Substitutions in a minibinder against a Eubacteriales helix-turn-helix domain-containing protein

The binder covered a largely helical surface of the target, a helix-turn-helix domain-containing protein from Eubacteriales. This surface combined nonpolar side chains from several helices with neighbouring loops and scattered charged residues. Nothing was measured in the laboratory: every structure and outcome was a computational prediction.

Target sequence: MNQKTMKALISCFVDPIDSRIIMEITEKETATAKQLAKTLTDIPQATLYRHLGKMVENNVLRVAEERPVRAVVEKVYAMASPPAQDISRLLEENQGDVYLNLFAQFSAALLREFADYAARDDINILKDGSGFSTGPIAVNLEELEELMIKIGELIAPYRTPEQAVKPGRKIHSLAIVITPPKEGGEK

Starting binder, 94 residues: GSYRVRLYSSDPRLKPPAALLALLILGIVNPKRGGDESYEAEARLDSRSGFVTFREVVEILRAAEEAVRDLVGDEFVFEYQTRNVTFRFRARRR

Modelled complex:
């Protein structure tokens, strides 16, 4: 058990491909790459194998079984043993490094969406509805929690399964970033 | 051993953090039982904001670590609830 394995597992959950692979394996207990490819049809096979290999190397997954299939050996993947006890203590001792790594992965996923958009031939930034901005808010922790709950209530009508399939709608990633607090006017 | 986890949420985007929490909590439960056991588990995560923060993940894990200290038998049942988050977890040894 080590912090490297814990950080690797947590990082997989901000990666859009790793998280889908892990959810499939945890619900099925085990899976081969062929089985994963049947449900994750939008992921190219080379990409799928690369992610699986990296997760095994990082002890997020393990090869539970190798089976001969014709002229090759087929690997059966399962979740590796999860990190040991005292997980909350380990996270607190390394919380800065873990938190920064999670945010870097979050940011990279958003950046990838904008990079993919920018590479398309048919974009119209003024009409496609994407955007980003930043500005300060001054809140205590209770006010921030209440604000986030209210934001969730405003978003909820657009997140139900029935709303997502209505004609004329397009899917946007809505990301909300609240930066760590800074000293305000109290100093 | 191996783990099978069924994941539930009214918001499908909360299933990945539910899976993360479930896998980390199984890492707490399994070592207490000798470290080579297989488990079947269910995890449900809901959030009023639609988000679960890193602080909330840590708080849930801390609460689960305390609850495991009282674990007897083959089944671990755990619930955590705040204004924002409801998390329910059940794991049964095979």
């Amino acid at each position: 058990m080590n912090q490297k394995t814990m950080k690797a597992l947590i990082s997989c959950f901000v990666d859009p491909i790793d998280s889908r692979i892990i959810m499939e394996i945890t619900e099925k207990e085990t899976a081969t790459a062929k089985q994963l490819a049947k449900t994750l049809t939008d992921i190219p096979q080379a990409t799928l194998y690369r992610h699986l290999g990296k997760m095994v190397e990082n002890n997020v997954l393990r090869v539970a079984e190798e089976r001969p299939v014709r002229a090759v050996v087929e690997k059966v993947y399962a979740m590796a043993s999860p990190p040991a006890q005292d997980i909350s203590r380990l996270l607190e001792e390394n919380q800065g490094d873990v938190y920064l790594n999670l945010f870097a992965q979050f940011s990279a996923a958003l950046l990838r969406e904008f990079a993919d958009y920018a590479a398309r031939d048919d974009i119209n930034i003024l009409k496609d509805g994407s955007g980003f901005s930043t500005g300060p808010i001054a809140v205590n922790l209770e006010e921030l929690e209440e604000l986030m709950i209210k934001i969730g209530e405003l978003i909820a009508p657009y997140r139900t399964p029935e709303q997502a399939v209505k004609p004329g709608r397009k899917i946007h990633s809505l990301a909300i970033v609240i930066t760590p607090p800074k000293e305000g006017g109290e100093k | 051993g191996s783990y099978r986890v069924r994941l539930y949420s009214s918001d499908p985007r909360l299933k990945p953090p539910a899976a993360l929490l479930a896998l980390l909590i199984l890492g707490i439960v399994n070592p207490k039982r000798g470290g080579d056991e297989s488990y079947e588990a269910e995890a449900r995560l809901d959030s009023r904001s639609g988000f679960v923060t890193f602080r909330e993940v840590v708080e849930i894990l801390r609460a689960a670590e305390e609850a495991v200290r009282d674990l007897v038998g083959d089944e671990f049942v755990f619930e955590y609830q705040t204004r924002n988050v409801t998390f329910r977890f059940r794991a049964r040894r095979r």

Each mutant was made from, and compared with, the best design so far, called the incumbent.

Mutant 1. F54->K replaced a ring in the binder's second helix that lay against target Q95, V98 and Y99. Set against the incumbent, its predicted binding was far inferior. No reliable bound arrangement emerged, probably because a charged lysine suited this mostly nonpolar patch poorly.

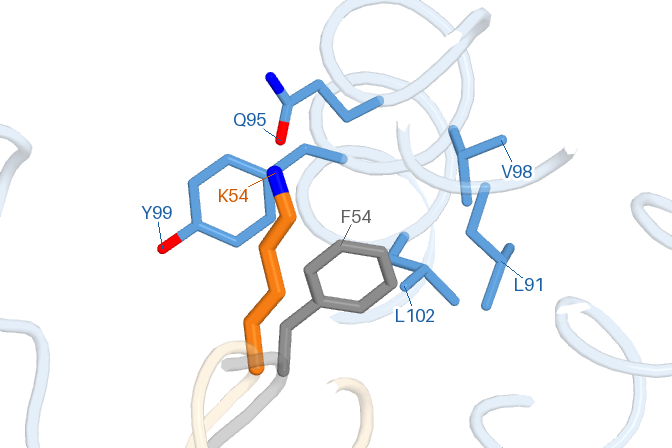
F54->K overlaid on the earlier pose near target L91, V98 and Y99, with the old side chain gray, the new one orange and target residues blue. The close-ups each come from a single predicted structure, whose polar contacts are dashed; the text goes by what most predictions agree on, which may be fewer bonds.

Mutant 2. L61->A shortened a second-helix leucine that only grazed target I87 and L91. The mutant was predicted to bind much worse, and the complex could not be modelled with confidence. Such light contacts hardly explained this; the leucine may also have supported the binder's fold.

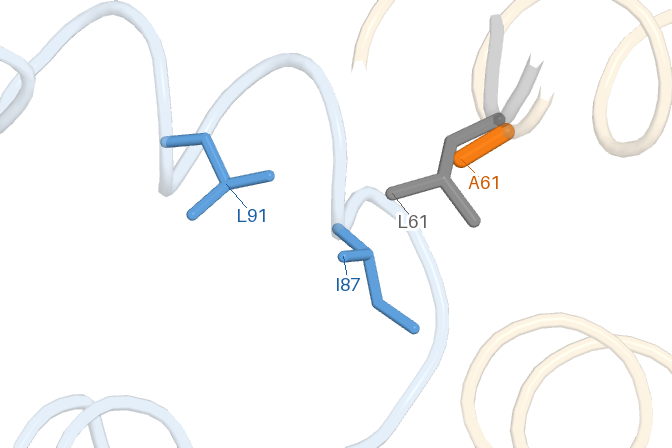
L61->A overlaid on the earlier pose beside target I87 and L91.

Mutant 3. R83->Q removed the charge from a binder loop residue resting on target I149. With it in place, the binder was predicted to underperform the incumbent by a wide margin. Its placement became uncertain, perhaps because glutamine lacked arginine's reach and its attraction to nearby target glutamates.

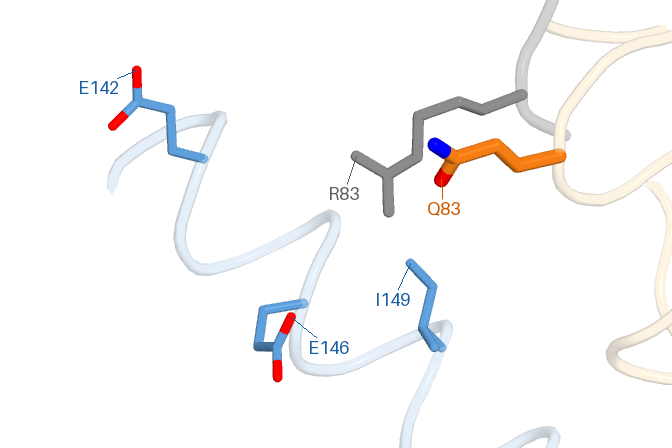
R83->Q near target E142, E146 and I149.

Mutant 4. L20->V altered a residue in the binder's first helix that contacted target L9, I10 and F13. The predicted verdict was a gain, and the substitution was carried forward. Valine left I10, retained L9 and F13, and added target C12, S19 and I22. Binder P16 also reached target S19 and R20, although binder A19 and L23 lost target F13. The smaller side chain may have let the helix settle into a better position.

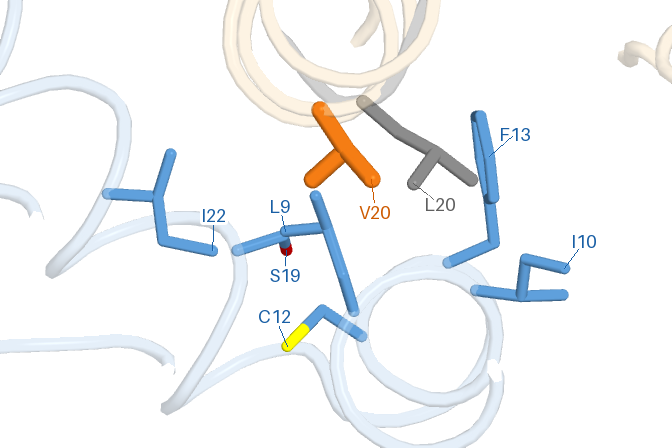
L20->V among target L9, I10, C12, F13, S19 and I22.

Mutant 5. P31->E and E65->R were combined. Binder loop residue P31 had touched target A84, while second-helix E65 had hydrogen-bonded to the backbone of target I87 and S88 and to the S88 side chain, despite lying near the like-charged D86. The pair was a large downgrade to predicted binding. Binder E31 still touched A84, but R65 lay against target L91 without those hydrogen bonds. Their loss was a plausible cause, though neither substitution was isolated.

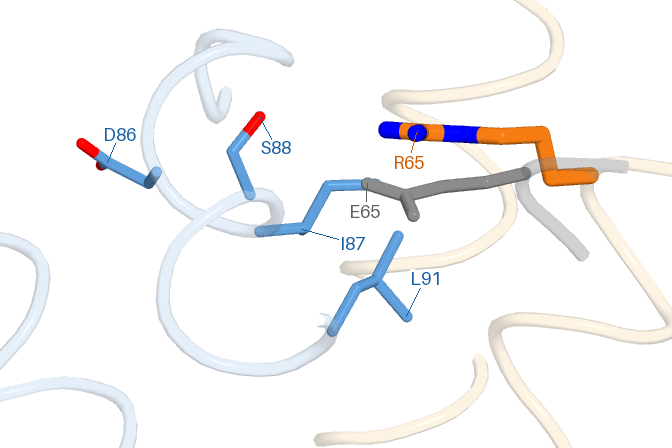
E65->R near target D86, I87, S88 and L91.

Mutant 6. R13->Y replaced a first-helix arginine that sat close to another positive charge, target R159. Compared with the incumbent, its computed binding was inferior. Tyrosine lay against R159 and binder R62 gained a salt bridge to target E92, but binder Y3 lost its contact and hydrogen bond with target S81. Any relief of repulsion was apparently outweighed.

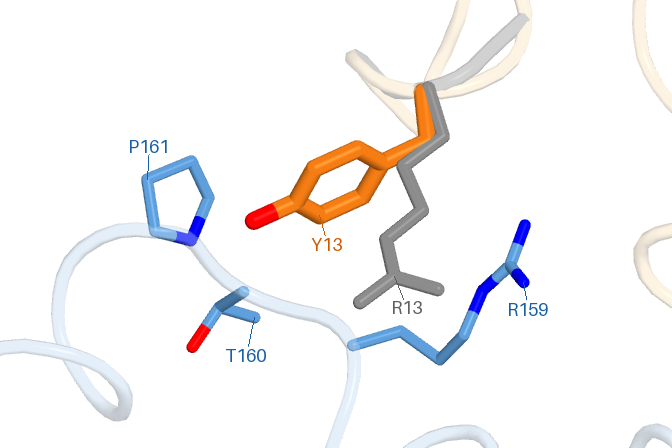
R13->Y beside target R159, T160 and P161.

Mutant 7. R62->Y changed a second-helix residue that lightly brushed target I87, S88 and L91. This mutant was expected to bind far worse. The ring rested on S88, and binder Y3 again lost target S81. A rigid ring may have fitted less easily than flexible arginine, but the contacts gave no clear explanation.

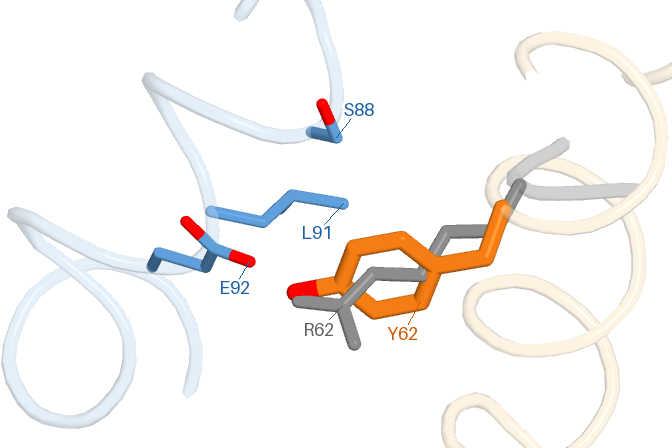
Binder R62->Y near target S88, L91 and E92.

Mutant 8. R13->Y was paired with P17->Q in the first helix, where the arginine had neighboured target R159 and the proline had touched target F13. With both in place, the binder was predicted to outperform the incumbent, and both were retained. Binder Y13 contacted target R159 and T160, while Q17 kept the F13 contact and hydrogen-bonded to its backbone. Comparison with mutant 6 credited glutamine, at least alongside Y13, probably because it could donate a hydrogen bond where proline could not.

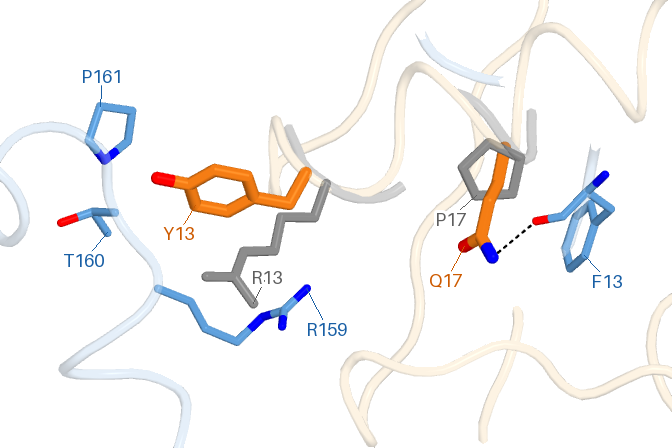
R13->Y and P17->Q with target F13, R159, T160 and P161.

Mutant 9. T53->F enlarged a binder loop residue that had no consistent target contact. The computed result was a loss. The ring reached target M148, but binder G1 lost its backbone hydrogen bond to target R62, and binder Y3 left target M79. The added bulk may have shifted the binder at the expense of existing contacts.

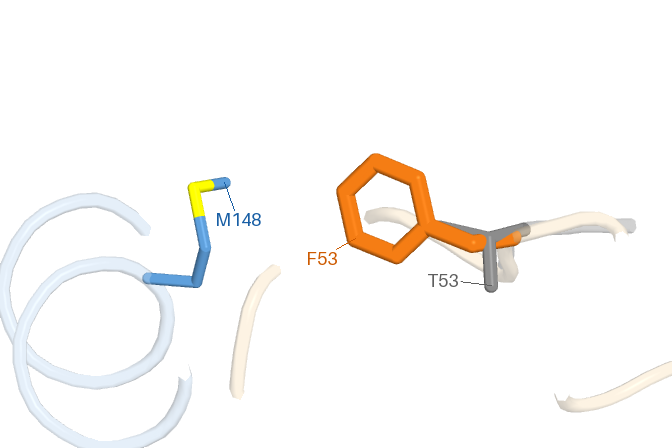
T53->F beside target M148.

Mutant 10. Q17->I replaced the binder glutamine that touched target F13 and hydrogen-bonded to its backbone. It amounted to a major downgrade in modelled binding. Isoleucine still touched F13 but, like the earlier proline, lacked the hydrogen bond, and contacts from binder G1 and Y3 were also lost. Nonpolar contact alone appeared insufficient here.

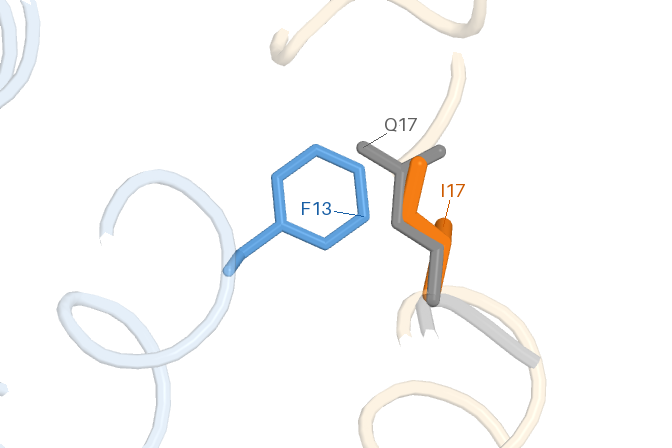
Q17->I beside target F13.

Mutant 11. L24->H and P31->F changed a first-helix leucine lying on target L9 and I10 and a loop proline touching target A84. Against the incumbent, predicted binding was far inferior, and no dependable complex was obtained. Polar histidine may have been ill suited to the aliphatic patch, but its effect could not be separated from that of phenylalanine.

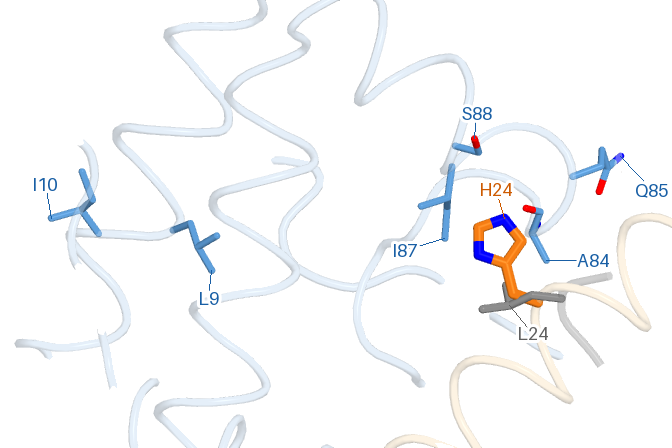
L24->H near target L9, I10 and I87.

Mutant 12. L14->F and L24->I both fell in the first helix, where L14 had no persistent target contact and L24 met target L9 and I10. The mutant was predicted to bind much worse, with no well-defined position on the target. Isoleucine's branching close to the backbone may have spoiled the fit, or the larger residue 14 may have disturbed the fold.

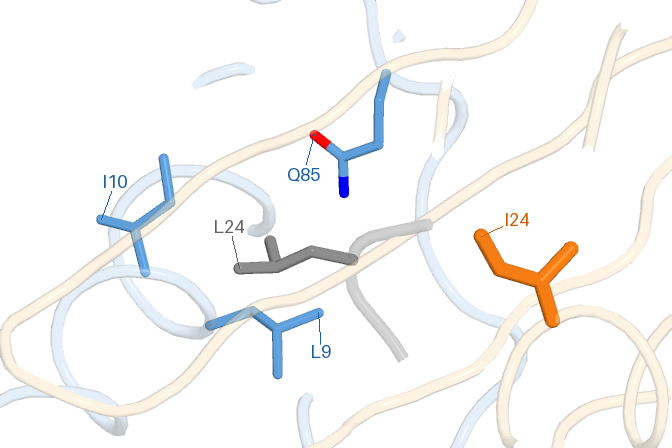
L24->I overlaid on the earlier pose near target L9, I10 and Q85.

Mutant 13. V5->A was combined with L14->F. Binder V5, in the first strand, had rested on target T26 and shared a backbone hydrogen bond with it, whereas L14 had no lasting contact. The resulting binder fell far short of the incumbent in the prediction and could not be placed reliably. Alanine may have weakened the strand, but L14->F, shared with mutant 12, could have accounted for both results.

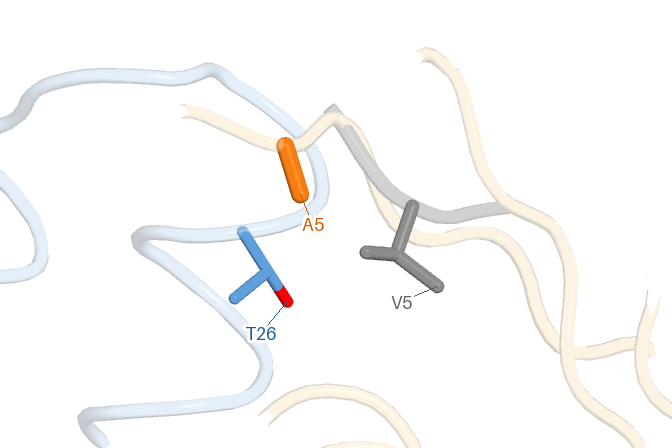
V5->A overlaid on the earlier pose beside target T26.

Mutant 14. V20->L restored the original leucine where binder valine contacted target L9, C12, F13, S19 and I22. The predicted verdict was a large loss. Leucine kept these contacts except L9, while binder Q17 lost its hydrogen bond and binder L21 left target F13. Together with mutant 4, this suggested that leucine was too long for the helix to seat well.

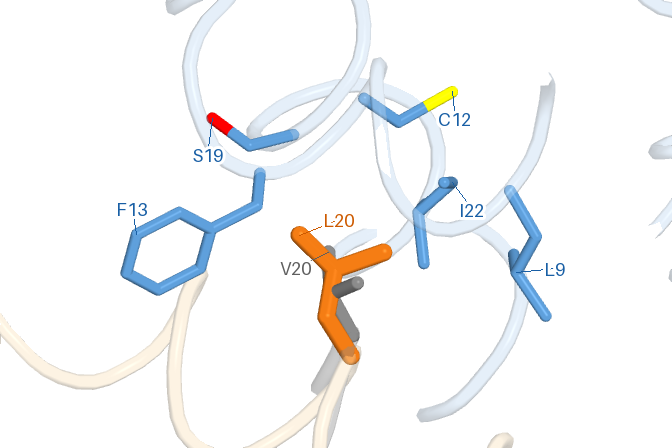
V20->L among target L9, C12, F13, S19 and I22.

Mutant 15. S49->E lengthened a binder loop residue that touched target M148. This was a steep downgrade to expected binding, and no credible bound structure resulted. A larger, charged side chain was probably hard to accommodate against the nonpolar methionine.

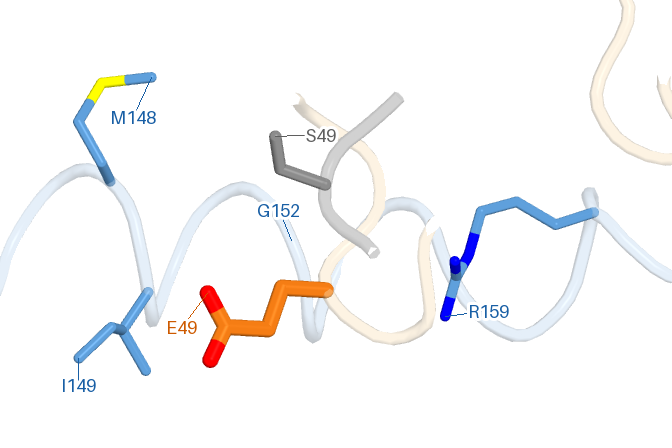
S49->E near target M148, I149, G152 and R159.

Mutant 16. L23->M changed a first-helix residue lying against target T26 and M79. Set against the incumbent, its predicted binding was superior, and it became the new incumbent. Methionine preserved both contacts and also reached target L9 and P82. Its longer, unbranched chain probably filled this mostly nonpolar space more completely.

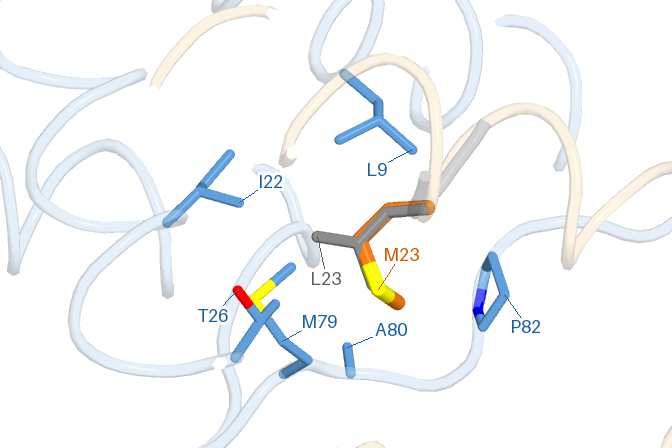
Binder L23->M among target L9, T26, M79 and P82.

Mutant 17. G27->A and E65->F changed a first-helix glycine that skimmed target P82 through Q85 and the glutamate hydrogen-bonded to target I87 and S88. The mutant was predicted to bind worse. Binder A27 touched P82 and F65 touched I87, but the hydrogen bonds vanished and binder L61 left I87. As in mutant 5, losing the glutamate was a plausible but unisolated cause.

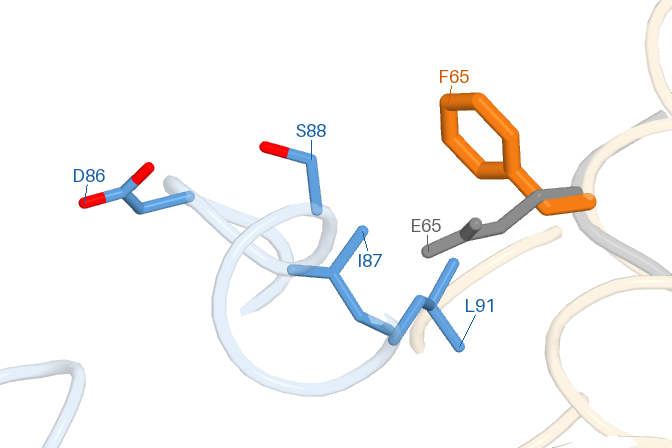
E65->F near target D86, I87, S88 and L91.

The best design overall was mutant 16, carrying R13->Y, P17->Q, L20->V and L23->M. It was predicted to bind far better than the starting binder, with a confidently modelled interface.

Final sequence: GSYRVRLYSSDPYLKPQAAVLAMLILGIVNPKRGGDESYEAEARLDSRSGFVTFREVVEILRAAEEAVRDLVGDEFVFEYQTRNVTFRFRARRR

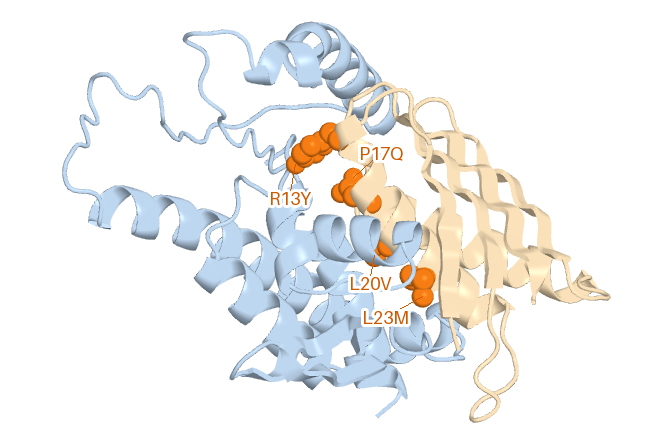
The final complex, with the target pale blue, the binder pale orange and side chains that differ from the start as orange spheres.

The predictions favored a first helix closely fitted to the target surface around L9, F13, I22 and M79. This called for compact valine at binder position 20, flexible methionine at 23, and glutamine at 17 to hydrogen-bond to the target F13 backbone. Tyrosine at 13 was favored only in company with that glutamine. Elsewhere, the models favored keeping aromatic F54 against the patch around target Y99, leucine at 61, small S49 beside target M148, and arginine at 62 and 83, the latter pairing with target E146 in the final complex. Support for keeping binder V5, L14, L24 and E65 was less certain, since they were changed only in pairs. The predictions disfavored new charge against nonpolar patches, rings at binder positions 53 and 62, and trading hydrogen bonds for nonpolar contact alone.